# Substitutions in a minibinder against a fasciclin-repeat protein

The target was a putative surface protein with fasciclin (FAS1) repeats from Antricoccus suffuscus, possibly a single domain of it.

Target sequence: MGDLMLSEAVAKFPGTTKFSAYLKLNTSLRASLDKAGKYAIFIPDDAAFAKLTPEQLATLDSDATLRDSMLTYMITAVPVDPASLKDAQQVPTVNGTSSPLTLTKSDTGLRLNAAATVVCGAITTARATIYLTDTVLFPPA

Starting minibinder: DLYFLKDLLKEIRRELKENGFEDQFEPFLAMLNNSIKKYGEKGMTERKVRRMFRKYLRWLKAQ

Predicted starting complex, target first:
Amino acid sequence: MGDLMLSEAVAKFPGTTKFSAYLKLNTSLRASLDKAGKYAIFIPDDAAFAKLTPEQLATLDSDATLRDSMLTYMITAVPVDPASLKDAQQVPTVNGTSSPLTLTKSDTGLRLNAAATVVCGAITTARATIYLTDTVLFPPA
Amino acid sequence: DLYFLKDLLKEIRRELKENGFEDQFEPFLAMLNNSIKKYGEKGMTERKVRRMFRKYLRWLKAQ
């Protein structure tokens, strides 16, 4: 696990089939994640994707712009350590500095944008901290 | 045209190294490349890249 490329580590988690498939379609993002550097990745699990309507899923399958926006929004451009979070904090994402995630630490766990809850993690590799979440998030329009 | 970027990226990498964040150069580059993909090369000026970097470095230092 610690010696894997980040894209390979993502693919080894059970229940990440949709996210992994979408990530494979973005070769340049995969290449970036596999270089030296530290990220946090918030992977919506397959149950999170199942909460989307069939139309939303079909759009993710066919619209690379929307799909890539979802993928890059779930990856912070900085490491995230929940132990060092003291208040709600906006962190930059690979989507851009105009598209931060808001992280909130509570007694029940780490939340994203007050909408997604981390259900598994942190799983730490040499390159990233990996979390699984219960909700697909999209960057603000 | 992004030919200003070669020298600017050298400057950015050096500044990250000087502040102890050299391992965050590739994540910054990933964010920049995605912004170029979204807005096109004409939409990404030297001023915008410097503003992105200043915000990014400020975040790193606040940790």
């Amino acid at each position: 696990m610690g010696d894997l490329m980040l894209s390979e580590a993502v693919a080894k988690f059970p229940g990440t089939t949709k996210f992994s498939a979408y990530l494979k379609l973005n070769t340049s993002l995969r290449a970036s994640l596999d270089k030296a550097g530290k990220y946090a990745i918030f992977i919506p699990d397959d149950a999170a994707f199942a909460k989307l309507t069939p139309e939303q899923l079909a759009t993710l399958d066919s619209d690379a712009t929307l799909r890539d926006s979802m993928l890059t929004y779930m990856i912070t451009a900085v490491p995230v350590d929940p132990a060092s979070l003291k208040d709600a904090q906006q962190v930059p994402t690979v989507n851009g500095t105009s598209s931060p995630l808001t992280l909130t630490k509570s007694d029940t766990g780490l939340r994203l944008n007050a909408a997604a809850t981390v259900v598994c993690g942190a799983i730490t590799t040499a390159r990233a901290t990996i979390y699984l979440t219960d909700t697909v998030l999209f960057p603000p329009a | 045209d992004l030919y200003f970027l070669k020298d600017l990226l050298k400057e950015i990498r050096r500044e990250l190294k000087e502040n102890g964040f050299e391992d965050q150069f590739e994540p910054f580059l990933a964010m920049l490349n995605n912004s170029i993909k979204k807005y096109g090369e004409k939409g990404m000026t030297e001023r915008k890249v410097r503003r992105m970097f200043r915000k990014y470095l400020r975040w790193l230092k606040a940790q």

Every structure and binding outcome here came from computation, not from experiment.

## Step 1: N34L

We began in the binder's helix 2 with N34L, and predicted binding was far weaker than for the parent, our best design so far. The asparagine had rested against target T72 and hydrogen-bonded to the backbone of target N95. With leucine, the complex could not be placed reliably. A branched, purely hydrophobic side chain may have fitted this polar spot badly, and we kept the parent.

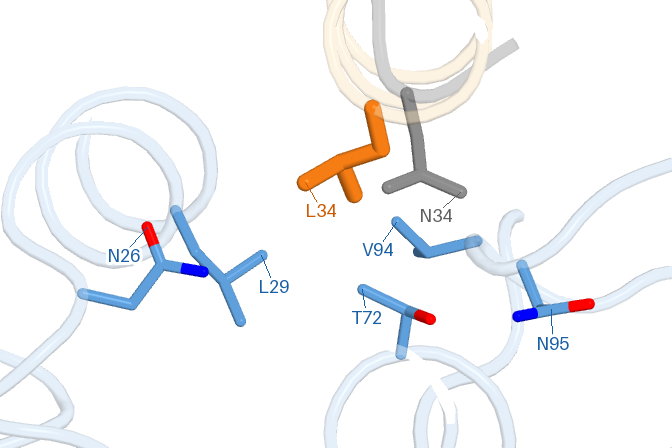
N34L near target T72, V94 and N95, with the old side chain in gray, the new one in orange and target residues in blue. Dashes in these pictures mark polar contacts in a single prediction; a bond that most other predictions lack is treated as absent in the text.

## Step 2: D23T

D23T, also in helix 2, left predicted binding about the same. Aspartate and threonine both just grazed target G37 and K38, so the negative charge seemed to contribute little. The parent stayed.

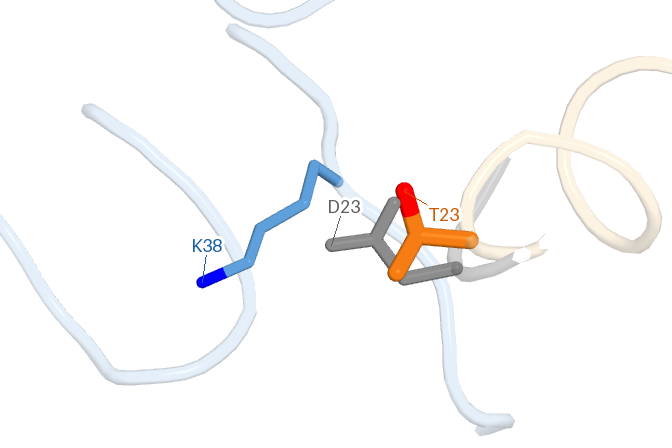
D23T beside target K38.

## Step 3: W59M

In helix 3, W59M gave a better predicted binder. Methionine lay against target V91 and P92, just as tryptophan had. Elsewhere, binder Y56 gained contact with target P92 and binder D23 with target K38, while binder K38 lost a hydrogen bond to target N95. Perhaps the slimmer, flexible side chain covered the hydrophobic patch while letting its neighbors settle closer. This became the parent.

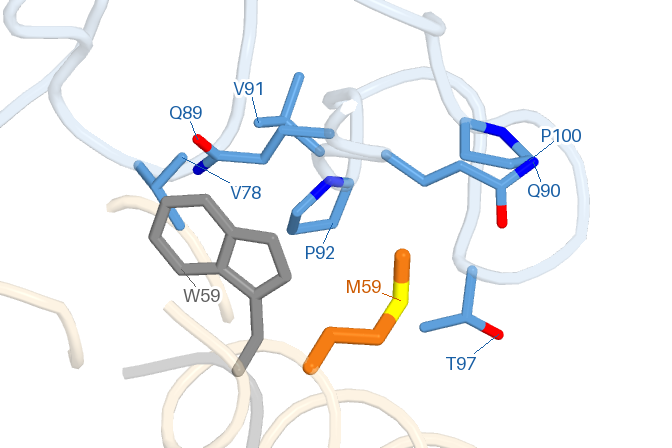
W59M among target residues including V91 and P92.

## Step 4: K38N

Predicted binding was weaker with K38N in the binder's helix 2. The lysine now only brushed target N95, and asparagine found no lasting partner. Its reach or positive charge may have helped, though so faint a contact explained little. We kept the lysine.

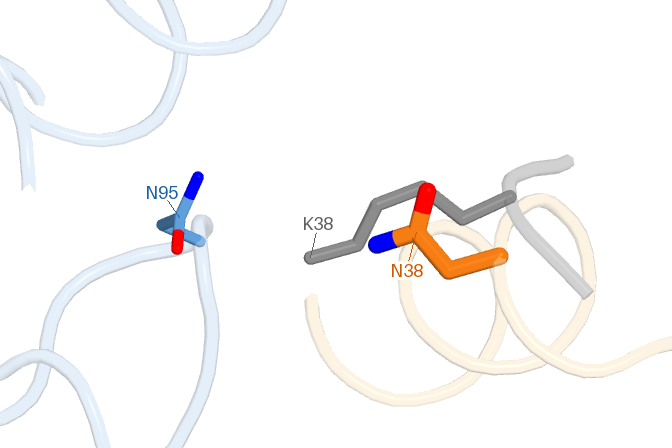
Binder K38N near target N95.

## Step 5: A30F

A30F, in helix 2, made a poorer predicted binder. Alanine had sat against target V94, and phenylalanine spread onto target L29, S32 and Y39 as well. But binder D23, N34 and K55 lost hydrogen bonds to the backbone of target K38, N95 and T97, respectively, although N34 found the backbone of target V94. The ring probably nudged the binder out of position, so more contact locally was a bad trade. Alanine stayed.

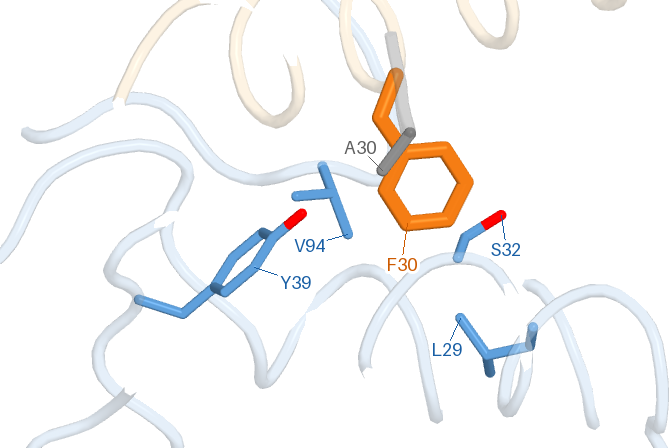
A30F with target L29, S32, Y39 and V94.

## Step 6: P27V

With P27V in helix 2, predicted binding hardly moved. Proline had nestled against target G37, Y39 and A77, whereas valine kept only A77. Binder K55 gained a hydrogen bond to target S98 and binder Q63 reached target V78, but binder Y56 and M59 let go of target P92 and V91, respectively. These and other shifts apparently balanced out, and we retained proline.

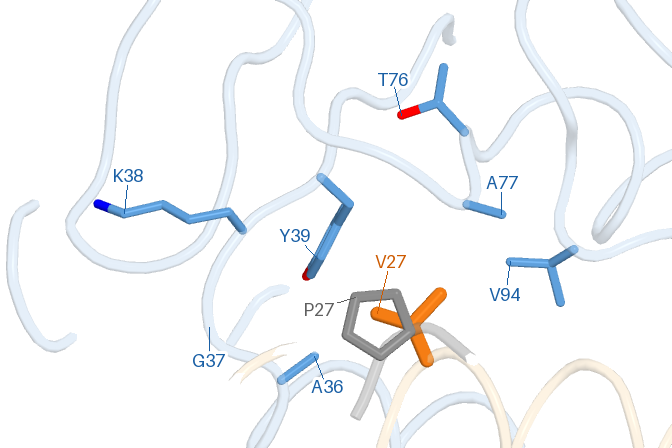
P27V among target residues including G37, Y39 and A77.

## Step 7: K37E

Reversing a charge in helix 2 with K37E gave a comparable predicted binder. The lysine's salt bridge to target D68 disappeared, and glutamate hydrogen-bonded to target S28 instead, with some reshuffling around binder Q24 and P27. The salt bridge therefore looked replaceable, but the parent stood.

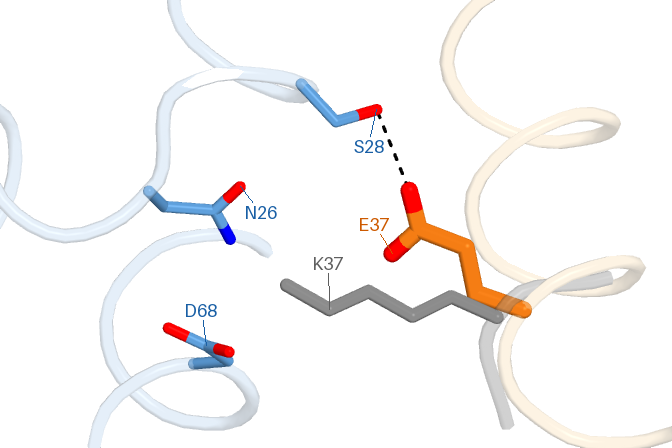
K37E with target N26, S28 and D68.

## Step 8: K38D

We returned to binder position 38 with K38D, and predicted binding was weaker. Like asparagine, aspartate lost the lysine's light touch on target N95 and made no stable contact. Since both a neutral and an acidic residue fell short, missing length or positive charge seemed a likelier cause than repulsion alone. Lysine stayed.

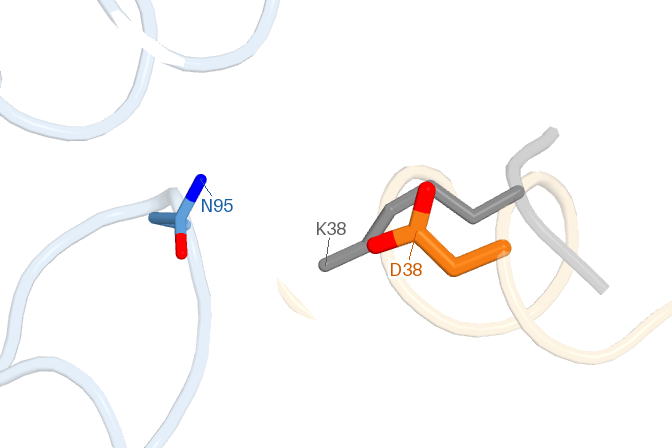
Binder K38D near target N95.

## Step 9: L60F

L60F, in helix 3, produced a poorer predicted binder. Leucine had leaned on target V78, and phenylalanine added target P79. Binder K38 regained its hydrogen bond to target N95 and binder Q63 met target Q89, but the backbone hydrogen bond between binder D23 and target K38 went. The contacts did not clearly explain the result, though the ring may have been too bulky. We kept leucine.

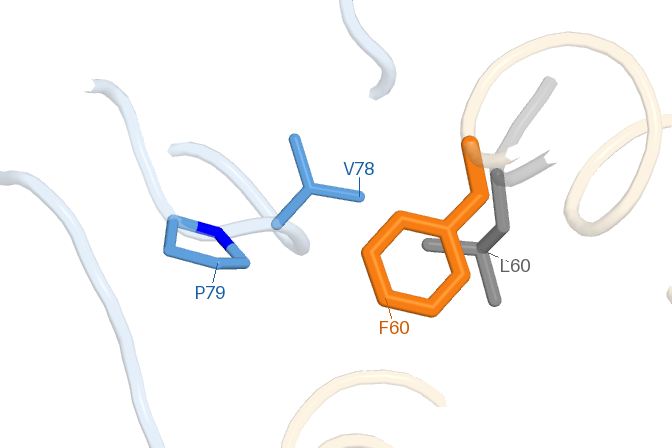
L60F against target V78 and P79.

## Step 10: N33R

Predicted binding was essentially unchanged by N33R in helix 2. Asparagine had only skimmed target S32. Arginine hydrogen-bonded to it, but also brought a positive charge close to target K35. That repulsion plausibly canceled the gain, and the parent remained.

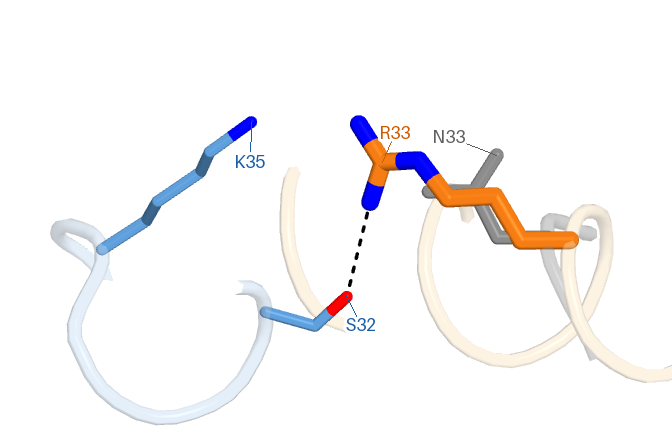
N33R with target S32 and K35.

## Step 11: N34L

N34L came up again, now on the parent carrying M59, and made a far poorer predicted binder. The asparagine's contact with target T72 and hydrogen bond to the backbone of target N95 once more gave way to an unreliable pose. The change in helix 3 had not made leucine tolerable, and we set it aside.

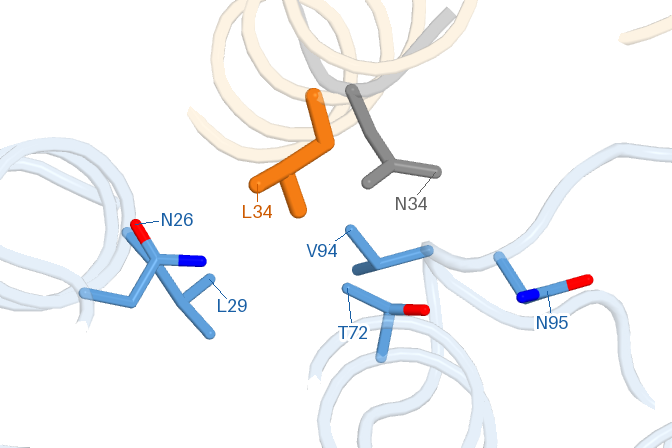
N34L near target N26, L29, T72, V94 and N95.

## Step 12: D23S

With D23S, predicted binding was stronger. Aspartate had lain against target K38 and shared a backbone hydrogen bond with it, while serine merely grazed target G37 and K38. The gains appeared far away, where binder Q63 formed hydrogen bonds with target K86 and the backbone of Q90, although binder M59 and L60 lost target V91 and V78, respectively.

A smaller side chain may have let the binder shift. Threonine had made no difference on an earlier parent, so removing the charge was probably not the whole story. We carried S23 forward alongside M59.

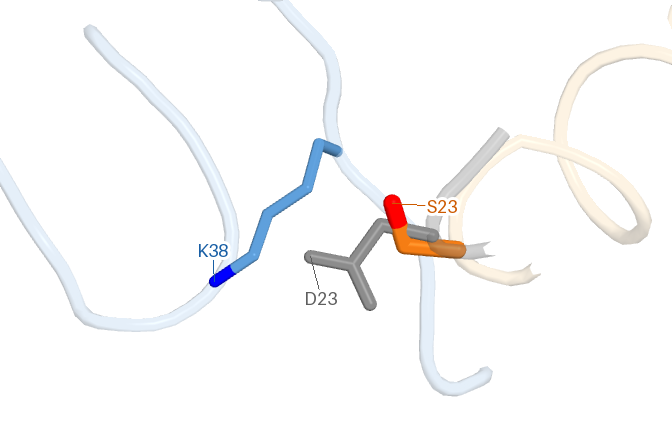
D23S beside target K38.

## Step 13: E26S

E26S, in helix 2, was neither a better nor a poorer predicted binder. Glutamate had rested along target K35 and A36, and serine replaced that with a hydrogen bond to the backbone of target A36. Both bonded to target Y39 through their own backbone, which may be why the side chain mattered little. We kept glutamate.

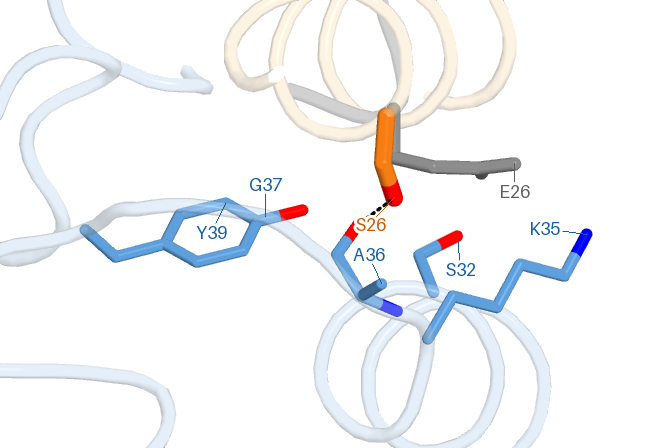
E26S near target K35, A36 and Y39.

## Step 14: M52S

Trimming a helix 3 side chain with M52S left predicted binding much as it was. Both residues were only marginally in contact with target T97. Elsewhere, binder E26 gained a salt bridge to target K35, while binder A30 and M31 lost target V94, among other shifts. Methionine seemed to add little here, but the parent stayed.

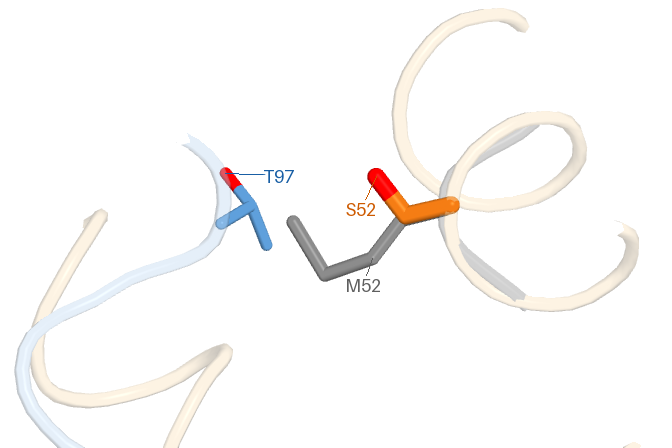
M52S near target T97, with the old binder laid onto the new pose.

## Step 15: M31F

Predicted binding was far weaker after M31F in helix 2. Methionine had fitted against target V94, G96 and T97, and phenylalanine yielded no trustworthy pose. A flexible chain can follow the contour of a loop, and a rigid ring probably lacked the room to do so. We retained methionine.

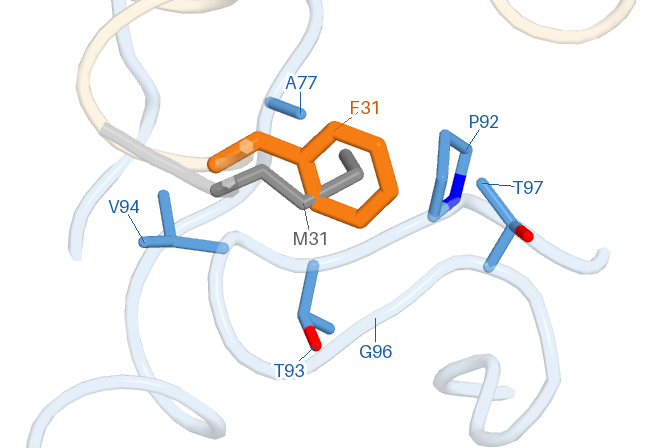
M31F among target residues including V94, G96 and T97.

## Step 16: N34G

N34G gave a poorer predicted binder. Glycine surrendered the asparagine's contact with target T72 and its hydrogen bond to target N95, and only hovered near target V94, N95 and G96. Binder M31 shifted from target V94 toward A77 and P92, and binder K55 lost its bond to the backbone of target T97. The site probably needed filling, and glycine also tends to loosen helices. The parent stood.

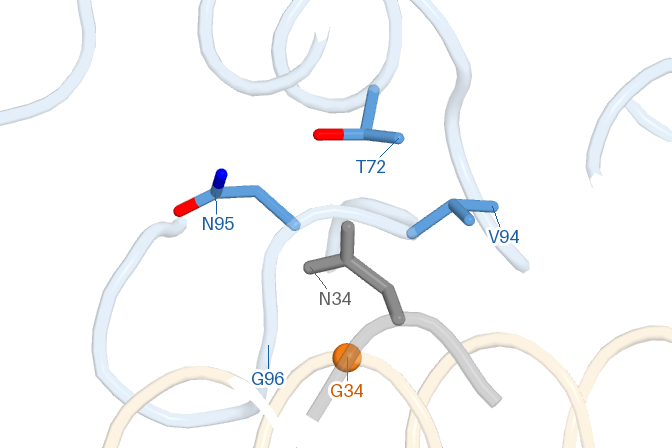
N34G with target T72, V94, N95 and G96.

## Step 17: Y56L

In helix 3, Y56L weakened predicted binding. Tyrosine had hydrogen-bonded to the backbone of target A77 while lying against target A77 and P92. Leucine, shorter and without a hydroxyl, scarcely reached them. Binder Q63 also lost its bonds to target K86 and Q89, and gains around binder S23, Q24 and M31 apparently did not compensate. Either the ring or the hydroxyl could have mattered, and tyrosine stayed.

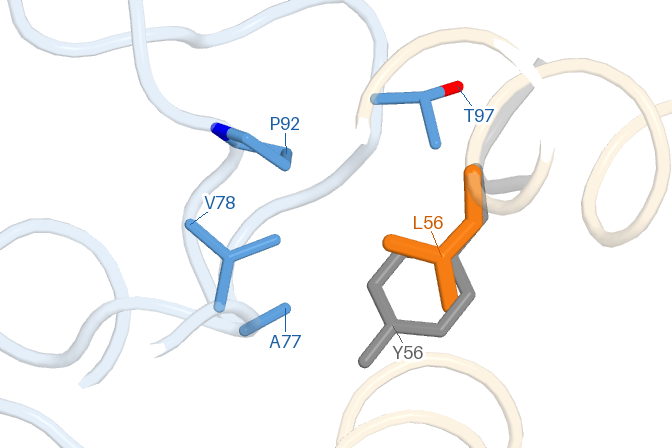
Y56L with target A77, V78, P92 and T97.

## Step 18: N34Y

N34Y made a better predicted binder. Tyrosine gave up the asparagine's hydrogen bond but lay across target D68, T72 and N95, and binder L60 recovered its contact with target V78. So that hydrogen bond had not been essential. A flat ring with a polar tip may have covered this polar surface in a way that neither leucine nor glycine could. Y34 joined S23 and M59 in the parent.

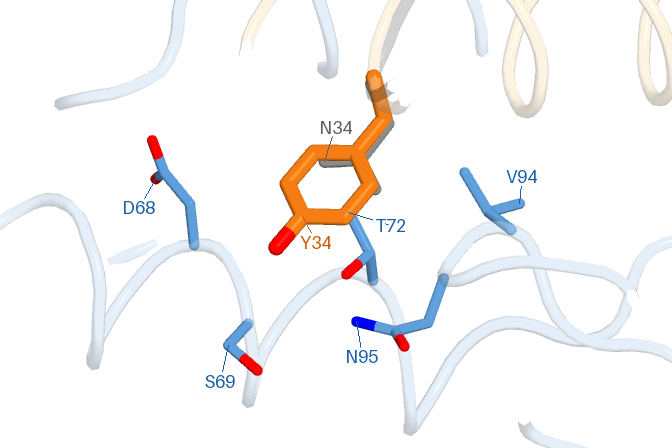
N34Y among target residues including D68, T72 and N95.

## Step 19: M52Y

With M52Y, predicted binding was weaker. Tyrosine pressed against target T97, which methionine had only brushed, and binder M31 gained target A77. Those contacts did not explain the decline. Since serine had been tolerated, added bulk was a possible cause, and we kept methionine.

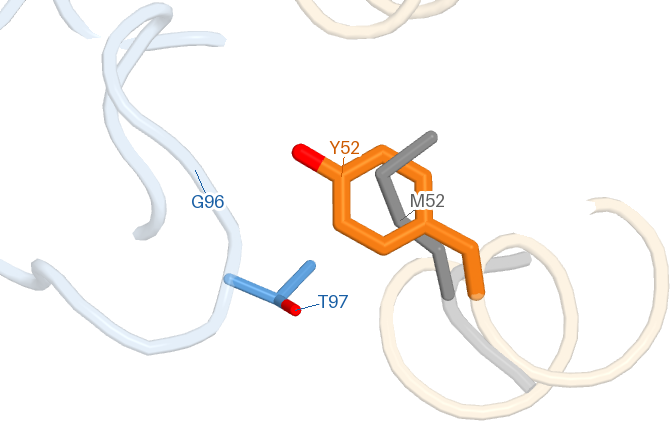
M52Y near target G96 and T97.

## The design with D23S, N34Y and W59M

The best design combined D23S, N34Y and W59M. It was a far better predicted binder than the starting design, and its interface was modelled with confidence.

Final minibinder: DLYFLKDLLKEIRRELKENGFESQFEPFLAMLNYSIKKYGEKGMTERKVRRMFRKYLRMLKAQ

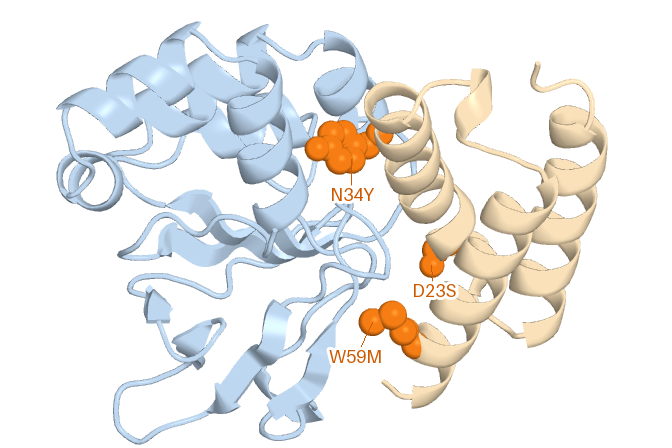
The whole final complex, with the target in pale blue, the binder in pale orange and side chains that differ from the start as orange spheres.

So what did this target want? In helix 2, the predictions favored a small residue at binder position 30 against target V94, a flexible methionine at 31 along target V94, G96 and T97, and a tyrosine at 34 over target D68, T72 and N95. Binder Q24, never varied, bonded to the backbone of target K38 and A77, while binder E26 and P27 covered the neighboring surface. Serine was favored at binder position 23 and lysine at 38, although neither made much direct contact.

In helix 3, the predictions favored tyrosine at binder position 56 to bond to target A77 and cover P92, methionine at 59 against target P92, and leucine at 60 against target V78. Binder K55 added a hydrogen bond to target T97, and the binder's last residues, A62 and Q63, reached target K86, Q89 and Q90. Binder positions 26, 27, 33 and 37 tolerated the alternatives tried, as 52 tolerated serine.

The predictions argued against leucine or glycine at binder position 34, asparagine or aspartate at 38, and leucine at 56. They also disfavored aromatic rings at 30, 31, 52 and 60, even where a ring added contact. Overall, they favored a ring with a polar tip at 34 and 56, with small or pliable side chains against the target's hydrophobic patches.